The surface covered by this minibinder lies along one side of a Methanolobus acylphosphatase, where a helix runs beside the edge of a beta sheet. The binder is a chain of 77 residues with three helices.

Target sequence: MQDVNTNAEAHASATILVSGRVQGVYFRKFTVDNATELGLTGFAKNLPDGRVEVVAEGKRADIEKLLGLLGEGPSHAAVKDLDVNWSSYSGKFTDFRIHR

Starting binder: MKNKKLNFFQKIKNLIFLLKKLKIYGEEDIDLTPIFQSYFQLKDQAESKEEKKLKKIFLEQYFEVVEQREERNKKKQ

Modelled complex:
């Protein structure tokens, strides 16, 4: 069993603010599909300012993989920036969903 | 005030080099987020075929590092 000292194996939380042409291009569905396959929990939400907020919890390495996928986005998305804030794993999510 | 005009090539090559080192040494404690965010500061500057090729190489290296970390986690779990 591994404790929280190993960053890649540690469970973490990340709030990711995605800027660019990221709404109305299936970005949230893309995020949910990839995060679910990675075993992550959390949500993807369209913000009123045009960004997408992604909250992802799980193993740090899996969240790092999600970051790479979000940076590419689905084919019609154009990601300009990713603002990532790491925090402690909360454990409050049971799945990964689109937040309305 | 003698900065090189072609900072893009040097900066993205440095990021690629760092990722290659992380793959070789298996450094799991190094935060990939600043590396990926630095790439985002640069990616829209790439217009030529050569510049776009470096973007592709960066992404390939980034995903290889992440996949290496993911594989190591599965073996330990």
């Amino acid at each position: 069993m591994q404790d929280v000292n190993t960053n890649a194996e540690a469970h973490a939380s990340a709030t990711i603010l995605v800027s660019g042409r990221v709404q109305g291009v299936y970005f949230r569905k893309f995020t949910v599909d990839n995060a679910t396959e990675l075993g992550l929990t959390g949500f993807a939400k369209n913000l009123p300012d045009g960004r997408v907020e992604v909250v992802a919890e799980g193993k740090r390495a899996d969240i790092e993989k999600l970051l790479g996928l979000l940076g590419e986005g689905p084919s019609h998305a154009a990601v300009k920036d990713l603002d990532v804030n790491w925090s402690s794993y909360s454990g409050k999510f049971t799945d990964f969903r689109i937040h309305r | 005030m003698k900065n090189k005009k072609l900072n893009f090539f040097q900066k993205i090559k440095n990021l690629i080099f760092l990722l290659k080192k992380l793959k070789i040494y298996g450094e799991e404690d190094i935060d990939l987020t600043p590396i990926f965010q630095s790439y985002f500061q640069l990616k829209d500057q790439a217009e030529s075929k050569e510049e776009k090729k470096l973007k592709k190489i960066f992404l390939e290296q980034y995903f290889e590092v992440v996949e290496q970390r993911e594989e190591r986690n599965k073996k330990k779990q």

All structures and outcomes here come from prediction, and none from a bench experiment. Each mutant is built on the current lead, the best design so far, and compared with it. Substitutions always refer to the binder. The first lead is the starting design, which has no reliably predicted placement on the target.

Problem: What does E28P/D29A/F63W do, removing acids at the end of helix 1 and in the next loop while enlarging a ring in helix 3?

Solution: It scores below the starting design. Neither version docks convincingly, so there are no dependable contacts to explain the drop.

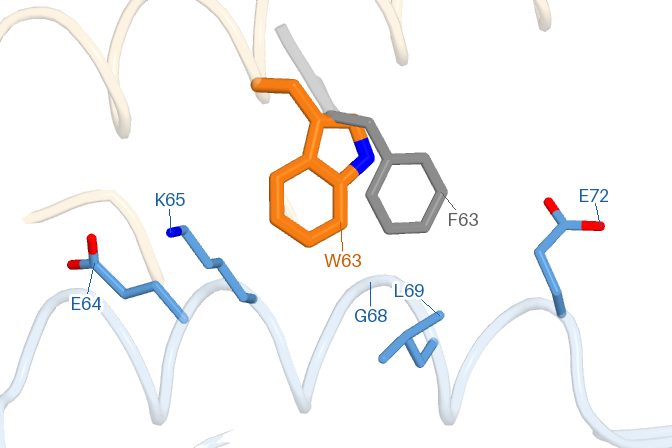
F63W near target Lys65, Gly68 and Leu69, with the old side chain gray, the new one orange and target residues blue. Each close-up shows one of several predicted models, with close polar atoms joined by dashes; the discussion ignores those that don't recur across predictions.

Problem: How does F40Y/Y62L fare, adding a hydroxyl in helix 2 and replacing a ring with leucine in helix 3?

Solution: This mutant also falls below the start. Its placement remains uncertain, and the loss could come from either substitution.

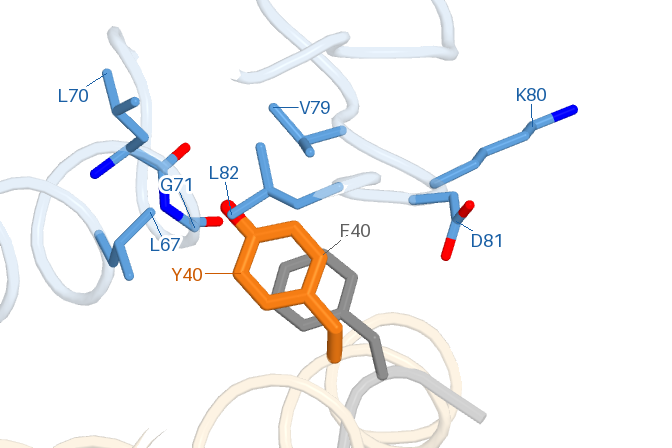
F40Y beside target Gly71, Val79, Asp81 and Leu82.

Problem: What happens with Q37Y/K43Y, which puts two tyrosines on helix 2?

Solution: The pair scores below the start. Tyrosine offers a broad face for packing, but the extra rings bring no trustworthy interface with them.

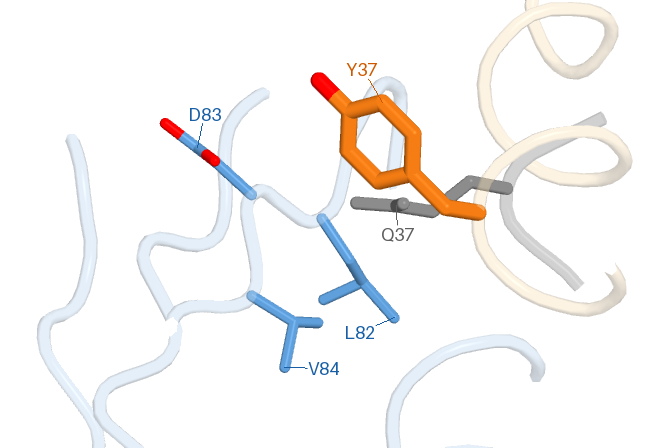
Q37Y next to target Leu82, Asp83 and Val84.

Problem: What about N14L/F36Y, making helix 1 greasier and a ring in helix 2 more polar?

Solution: It scores about level with the start and is set aside. With the docking still unresolved, the tie says little about either position.

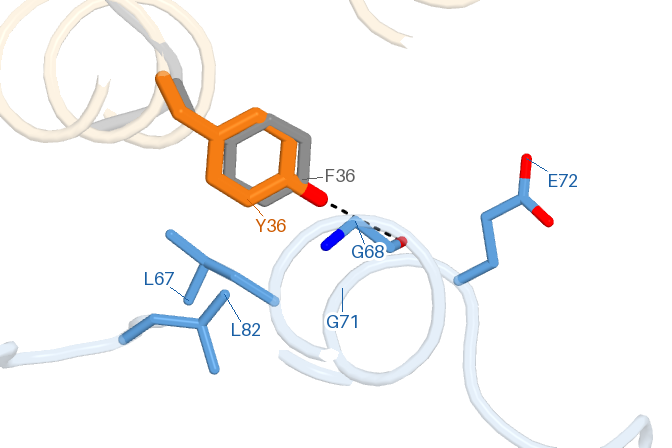
F36Y with target Leu67, Gly68, Gly71 and Leu82.

Problem: How does L32P/F40D/E70R compare, with a proline and an acid in helix 2 and a charge reversal in helix 3?

Solution: It lands below the start. Proline can disturb a helix and aspartate is costly to bury, but without a credible complex these are only possibilities.

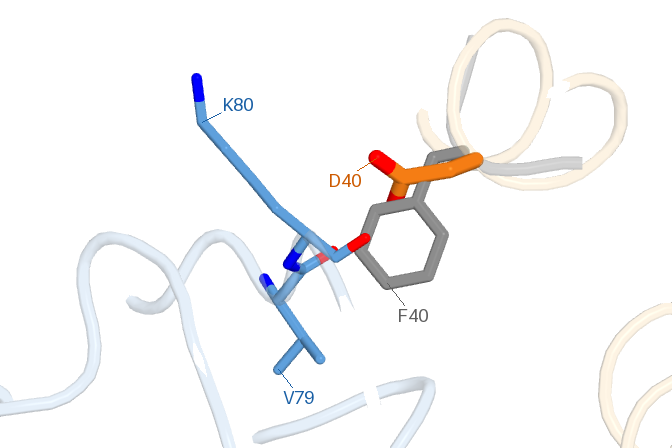
F40D near target Val79 and Lys80, with the old binder overlaid on the new pose.

Problem: What comes of I30R/V66W/Q77S, changing the loop after helix 1, the middle of helix 3 and the tail?

Solution: The mutant scores below the start. Neither the added charge nor the bulky tryptophan settles the binder in one place, and the cause of the loss is unclear.

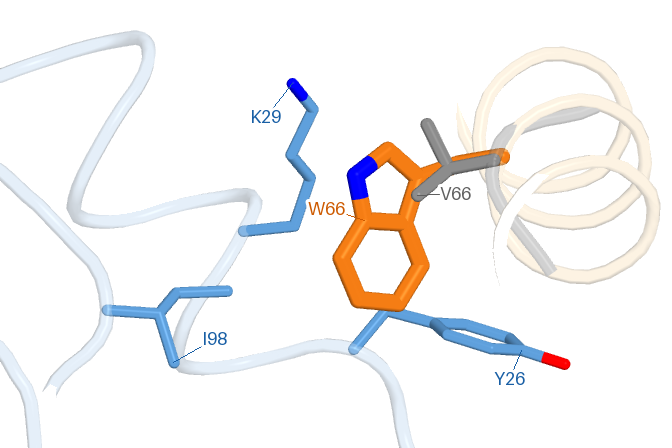
V66W near target Tyr26, Lys29 and Ile98, with the old binder overlaid on the new pose.

Problem: What is the effect of K43Q/R69K, removing a positive charge from helix 2 and swapping one base for another in helix 3?

Solution: It roughly ties with the start, which stays the lead. Both substitutions keep long, polar side chains, and the binder's position is still in doubt.

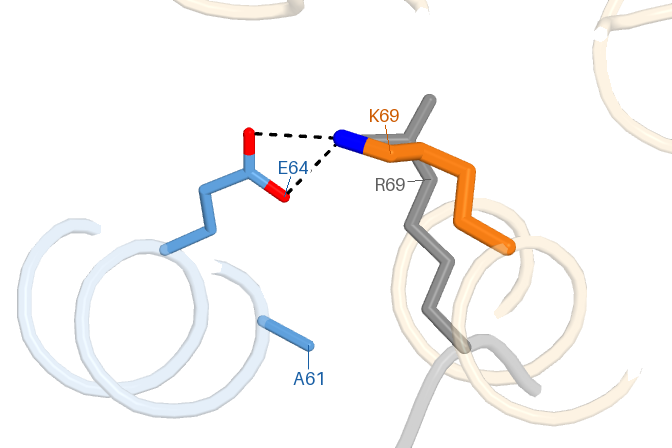
R69K alongside target Ala61 and Glu64.

Problem: How does D44Y/K55A do, trading an acid for a ring in helix 2 and trimming a lysine in helix 3?

Solution: It scores above the start and becomes the current lead. The binder now has a credible pose, with its Tyr44 resting against target Val79 and Lys80 on the edge strand. A ring can cover valine and the hydrocarbon stem of lysine in a way that a short aspartate cannot. Binder Ala55 makes no consistent contact, so the tyrosine is the likelier contributor, although the two are not tested apart.

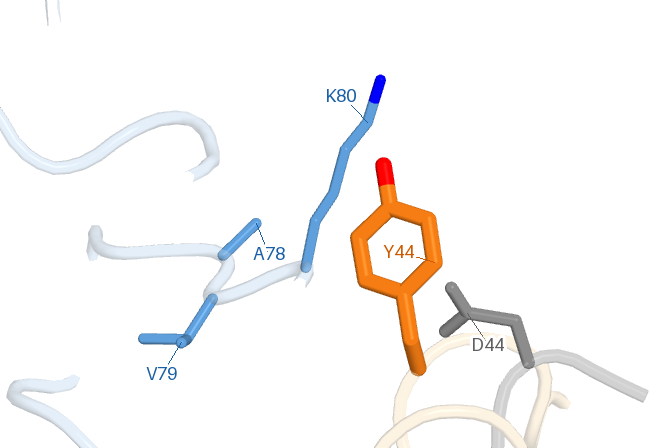
D44Y beside target Ala78, Val79 and Lys80.

Problem: What follows from Q41R/L59S, adding a positive charge to helix 2 and shrinking a leucine in helix 3?

Solution: The mutant scores on a par with the current lead and is not kept. Binder Gln41 has no lasting contact, and arginine here only grazes target Asp81. Binder Leu59 lies against target Gly68, whereas serine merely brushes target Glu72. The backbone of binder Asp29 also gains a hydrogen bond to target Thr6. Small gains and losses may be cancelling.

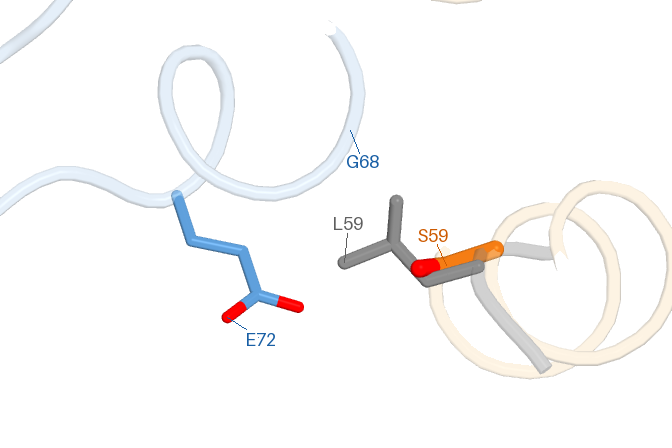
L59S near target Gly68 and Glu72.

Problem: What does F40V/Q41R do, pairing that arginine with a smaller neighbour in helix 2?

Solution: It scores far above the current lead and replaces it. Binder Phe40 spreads over target Gly71, Val79, Lys80 and Asp81, while valine sits on the strand alone, against target Val79, Asp81 and Leu82. Binder Arg41 now packs against target Asp81 and forms a salt bridge with it. Since the same arginine hardly reaches that acid in the previous mutant, the smaller valine may let helix 2 settle where the charges can pair. That is an inference, because the previous mutant also carries L59S.

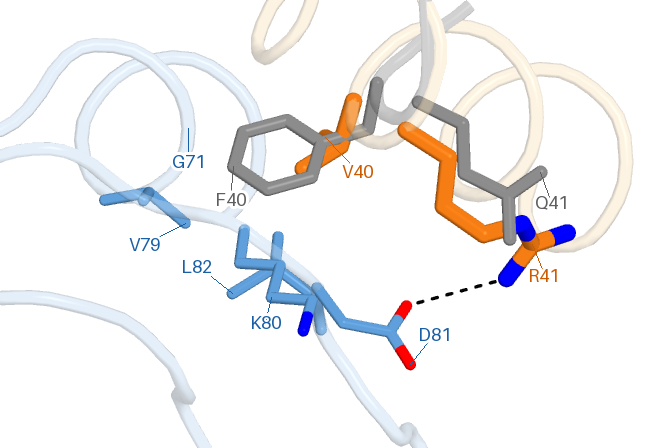
F40V and Q41R with target Gly71, Val79, Lys80, Asp81 and Leu82.

Problem: How does F17Y/I24K/I30E fare, making helix 1 and the following loop more polar?

Solution: This mutant scores above the current lead, and all three substitutions are carried forward. None of these positions touches the target consistently, before or after. Elsewhere, binder Gln37 moves its hydrogen bond from the backbone of target Leu82 to that of Val84, and binder Asn73 loses touch with target Glu9. Polar side chains may suit the binder's own surface better, but the contacts offer no direct explanation.

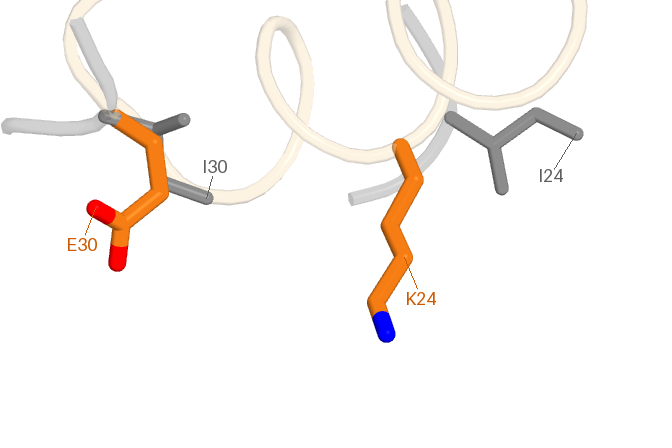
I30E and I24K, with no target residue near enough to draw.

Problem: What happens with Y62F/E70Q/K76E, removing a hydroxyl and an acid from helix 3 and reversing a charge in the tail?

Solution: It scores about even, so the current lead stands. Binder Phe62 keeps the tyrosine's packing on target Glu64 and Gly68 but loses its hydrogen bond to the Glu64 backbone. Binder Glu70 forms a salt bridge with target Lys65 while sitting close to the like charge of target Asp62. Glutamine gives up both and hydrogen bonds to target Glu9 and Lys65. Binder Glu67 picks up a salt bridge to that lysine, binder Lys74 meets target Glu9, and position 76 stays clear. The exchanges appear to balance.

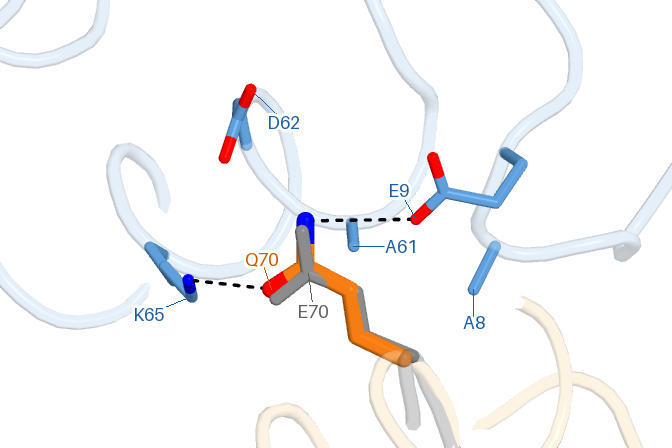
E70Q among target Glu9, Ala61, Asp62 and Lys65.

Problem: What about D31S/K76W, with serine in the loop before helix 2 and tryptophan in the tail?

Solution: It drops far below the current lead. Binder Asp31 forms a salt bridge with target Arg60, despite the nearby negative charge of target Glu64, and neutral serine only skims the arginine. Binder Gln37 slips back to the target's Leu82 backbone, and binder Lys43 gains a hydrogen bond to the target's Gly71 backbone. Position 76 has no steady contact either way, making the lost salt bridge the main suspect, though an indirect effect of the tryptophan is possible.

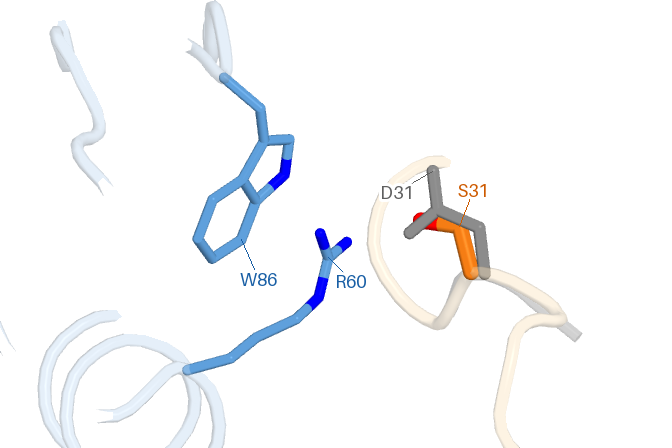
D31S near target Arg60 and Trp86.

Problem: How does F63K/K76R compare, replacing a ring in helix 3 with lysine and putting arginine in the tail?

Solution: It scores much the same as the current lead and is not adopted. Binder Phe63 covers target Lys65, Gly68 and Leu69, whereas lysine makes only glancing contact with target Glu72. Binder Leu59 also leaves target Gly68, binder Val66 leaves target Ala61, and the tail arginine finds no partner. The contacts do not explain why losing this packing costs so little.

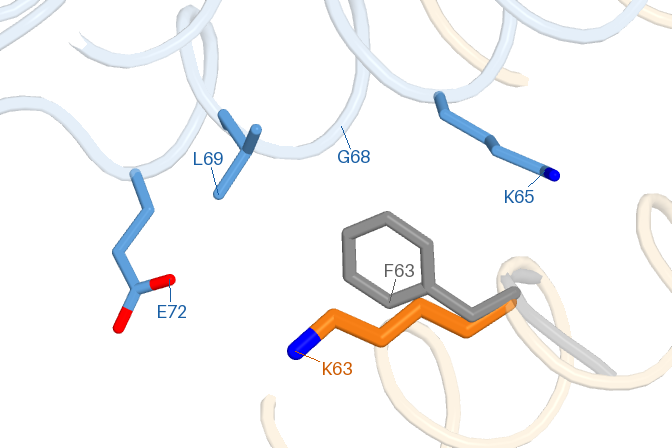
F63K with target Lys65, Gly68, Leu69 and Glu72.

Problem: What does F36M/V40F do, removing a ring from helix 2 and restoring one a turn later?

Solution: The mutant scores below the current lead. Binder Phe36 spans the target's helix and strand, touching Leu67, Gly68, Gly71 and Leu82. Glycines leave room for a flat ring to lie close, while flexible methionine scarcely meets target Leu67 and Gly68. The restored binder Phe40 reaches target Leu70 and Gly71 and keeps Val79 and Leu82, but loses Asp81. Binder Gln37 again shifts to the target's Leu82 backbone, and binder Lys43 bonds to that of Gly71. Bulk seems better placed at 36 than at 40, though either substitution could cause the drop.

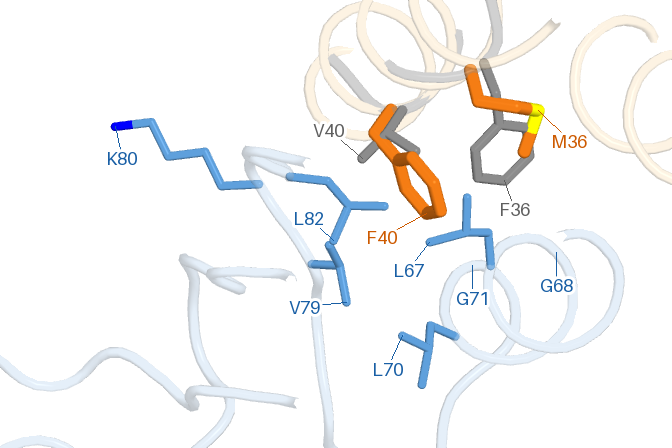
V40F and F36M with target Leu67, Gly68, Gly71, Val79 and Leu82.

Problem: What comes of F63N/E67R, placing a small amide and a positive charge in helix 3?

Solution: It scores far below the current lead. Binder Asn63 keeps just a trace of the ring's packing, at target Gly68. Binder Glu67 lightly touches target Lys65, and arginine loses that contact, perhaps through charge repulsion. Helix 2 is affected too: binder Tyr44 comes off target Ala78 and Val79, and binder Gln37 switches to the target's Leu82 backbone. Because the mutant with lysine at 63 holds level, losing the ring is unlikely to be the whole explanation.

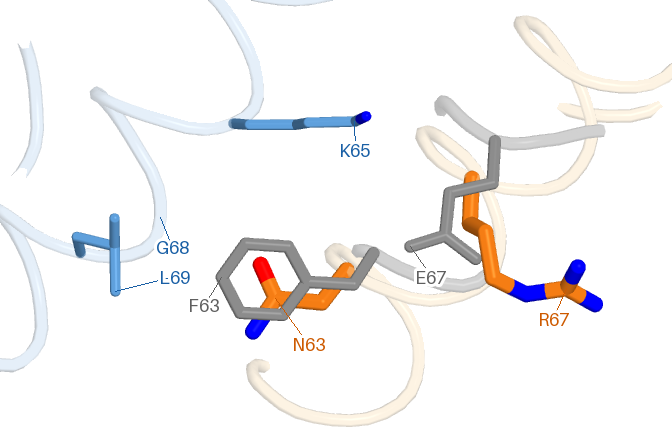
F63N and E67R near target Lys65, Gly68 and Leu69.

Problem: How does L59R/F63W fare, with two larger side chains on helix 3?

Solution: It finishes level with the current lead, which is retained. Binder Leu59 packs against target Gly68 and Glu72, and arginine trades the glycine contact for a salt bridge to that glutamate. Binder Trp63 still covers target Lys65 and Leu69 but also leaves Gly68, while binder Lys43 gains contact with target Glu72. The new charge pairing may offset the looser fit over the glycine.

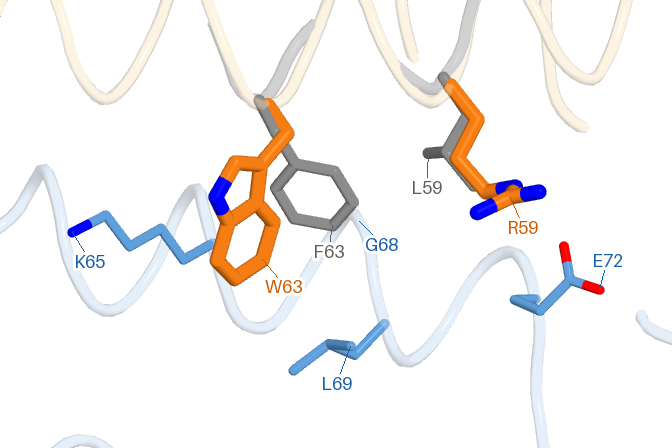
F63W and L59R with target Lys65, Gly68, Leu69 and Glu72.

Problem: What happens with F36I/F63Q/K74F, replacing a ring in each of helices 2 and 3 and adding one late in helix 3?

Solution: The result is far below the current lead. The binder adopts a different pose, with its Ile36 on target Asp49 and Gly50 and its Gln63 just brushing target Pro48. Position 74 exchanges a faint contact with target Asp3 for one with target Tyr26. Removing both rings plausibly leaves too little to hold the binder over the target helix.

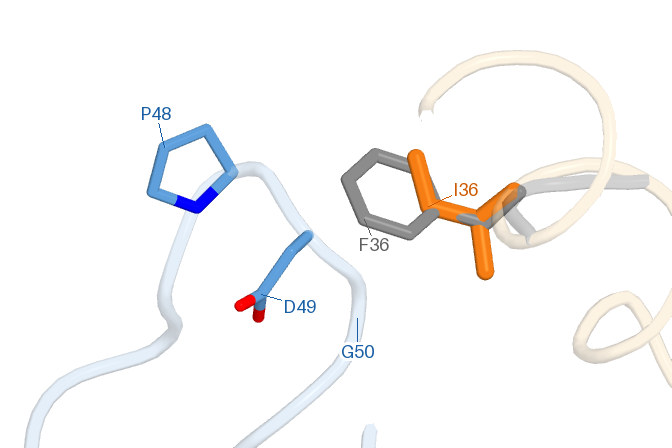
F36I near target Pro48, Asp49 and Gly50, with the old binder overlaid on the new pose.

Problem: What is the effect of R41D/Y62Q, reversing a charge in helix 2 and exchanging a ring for an amide in helix 3?

Solution: It scores far below the current lead, and the binder no longer has a reliable pose. Aspartate at 41 would face target Asp81 with a like charge in place of arginine's salt bridge. Glutamine at 62 lacks the flat ring that lies over target Glu64 and Gly68 as either tyrosine or phenylalanine. Both losses may contribute.

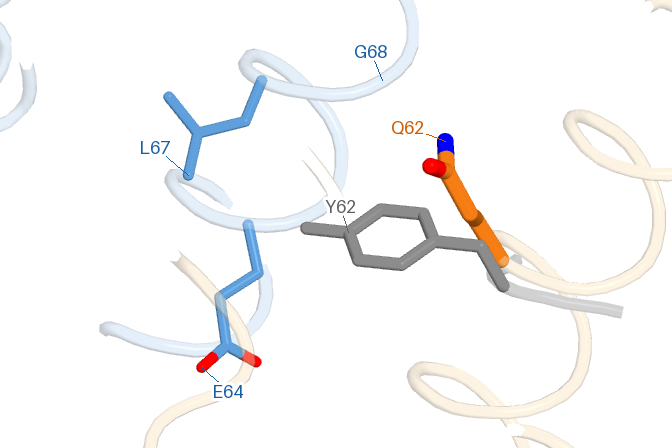
Y62Q beside target Glu64, Leu67 and Gly68.

The best design overall carries F17Y/I24K/I30E/F40V/Q41R/D44Y/K55A. It scores far above the start, and its interface is predicted with confidence.

Final binder: MKNKKLNFFQKIKNLIYLLKKLKKYGEEDEDLTPIFQSYVRLKYQAESKEEKKLAKIFLEQYFEVVEQREERNKKKQ

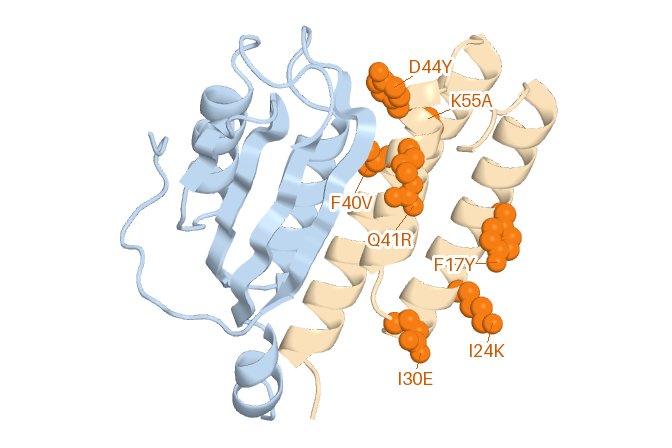
The whole final complex, with the target pale blue, the binder pale orange and side chains that differ from the start as orange spheres.

Along the target's edge strand, the predictions favor a compact hydrophobic residue at binder position 40 against target Val79 and Leu82, arginine at 41 to pair with target Asp81, and tyrosine at 44 over target Ala78 to Lys80. Binder Gln37 hydrogen bonds to the backbone of target Val84, and binder Thr33 to target Trp86.

Over the target's helix, they favor rings at binder positions 36 and 62, lying flat around target Gly68, and an acid at 31 facing target Arg60. Binder Leu59, Phe63, Val66 and Glu70 complete this side. Mutants with serine or arginine at 59, lysine or tryptophan at 63, or glutamine at 70 can hold level, suggesting some freedom there.

The changes to avoid are those found in mutants with poorer predicted binding: an acid at 41, a neutral residue at 31, a ring at 40 in place of one at 36, loss of the ring at 62, and an amide at 63. Each is tested alongside other substitutions, so the overall pattern is firmer than the verdict on any single position.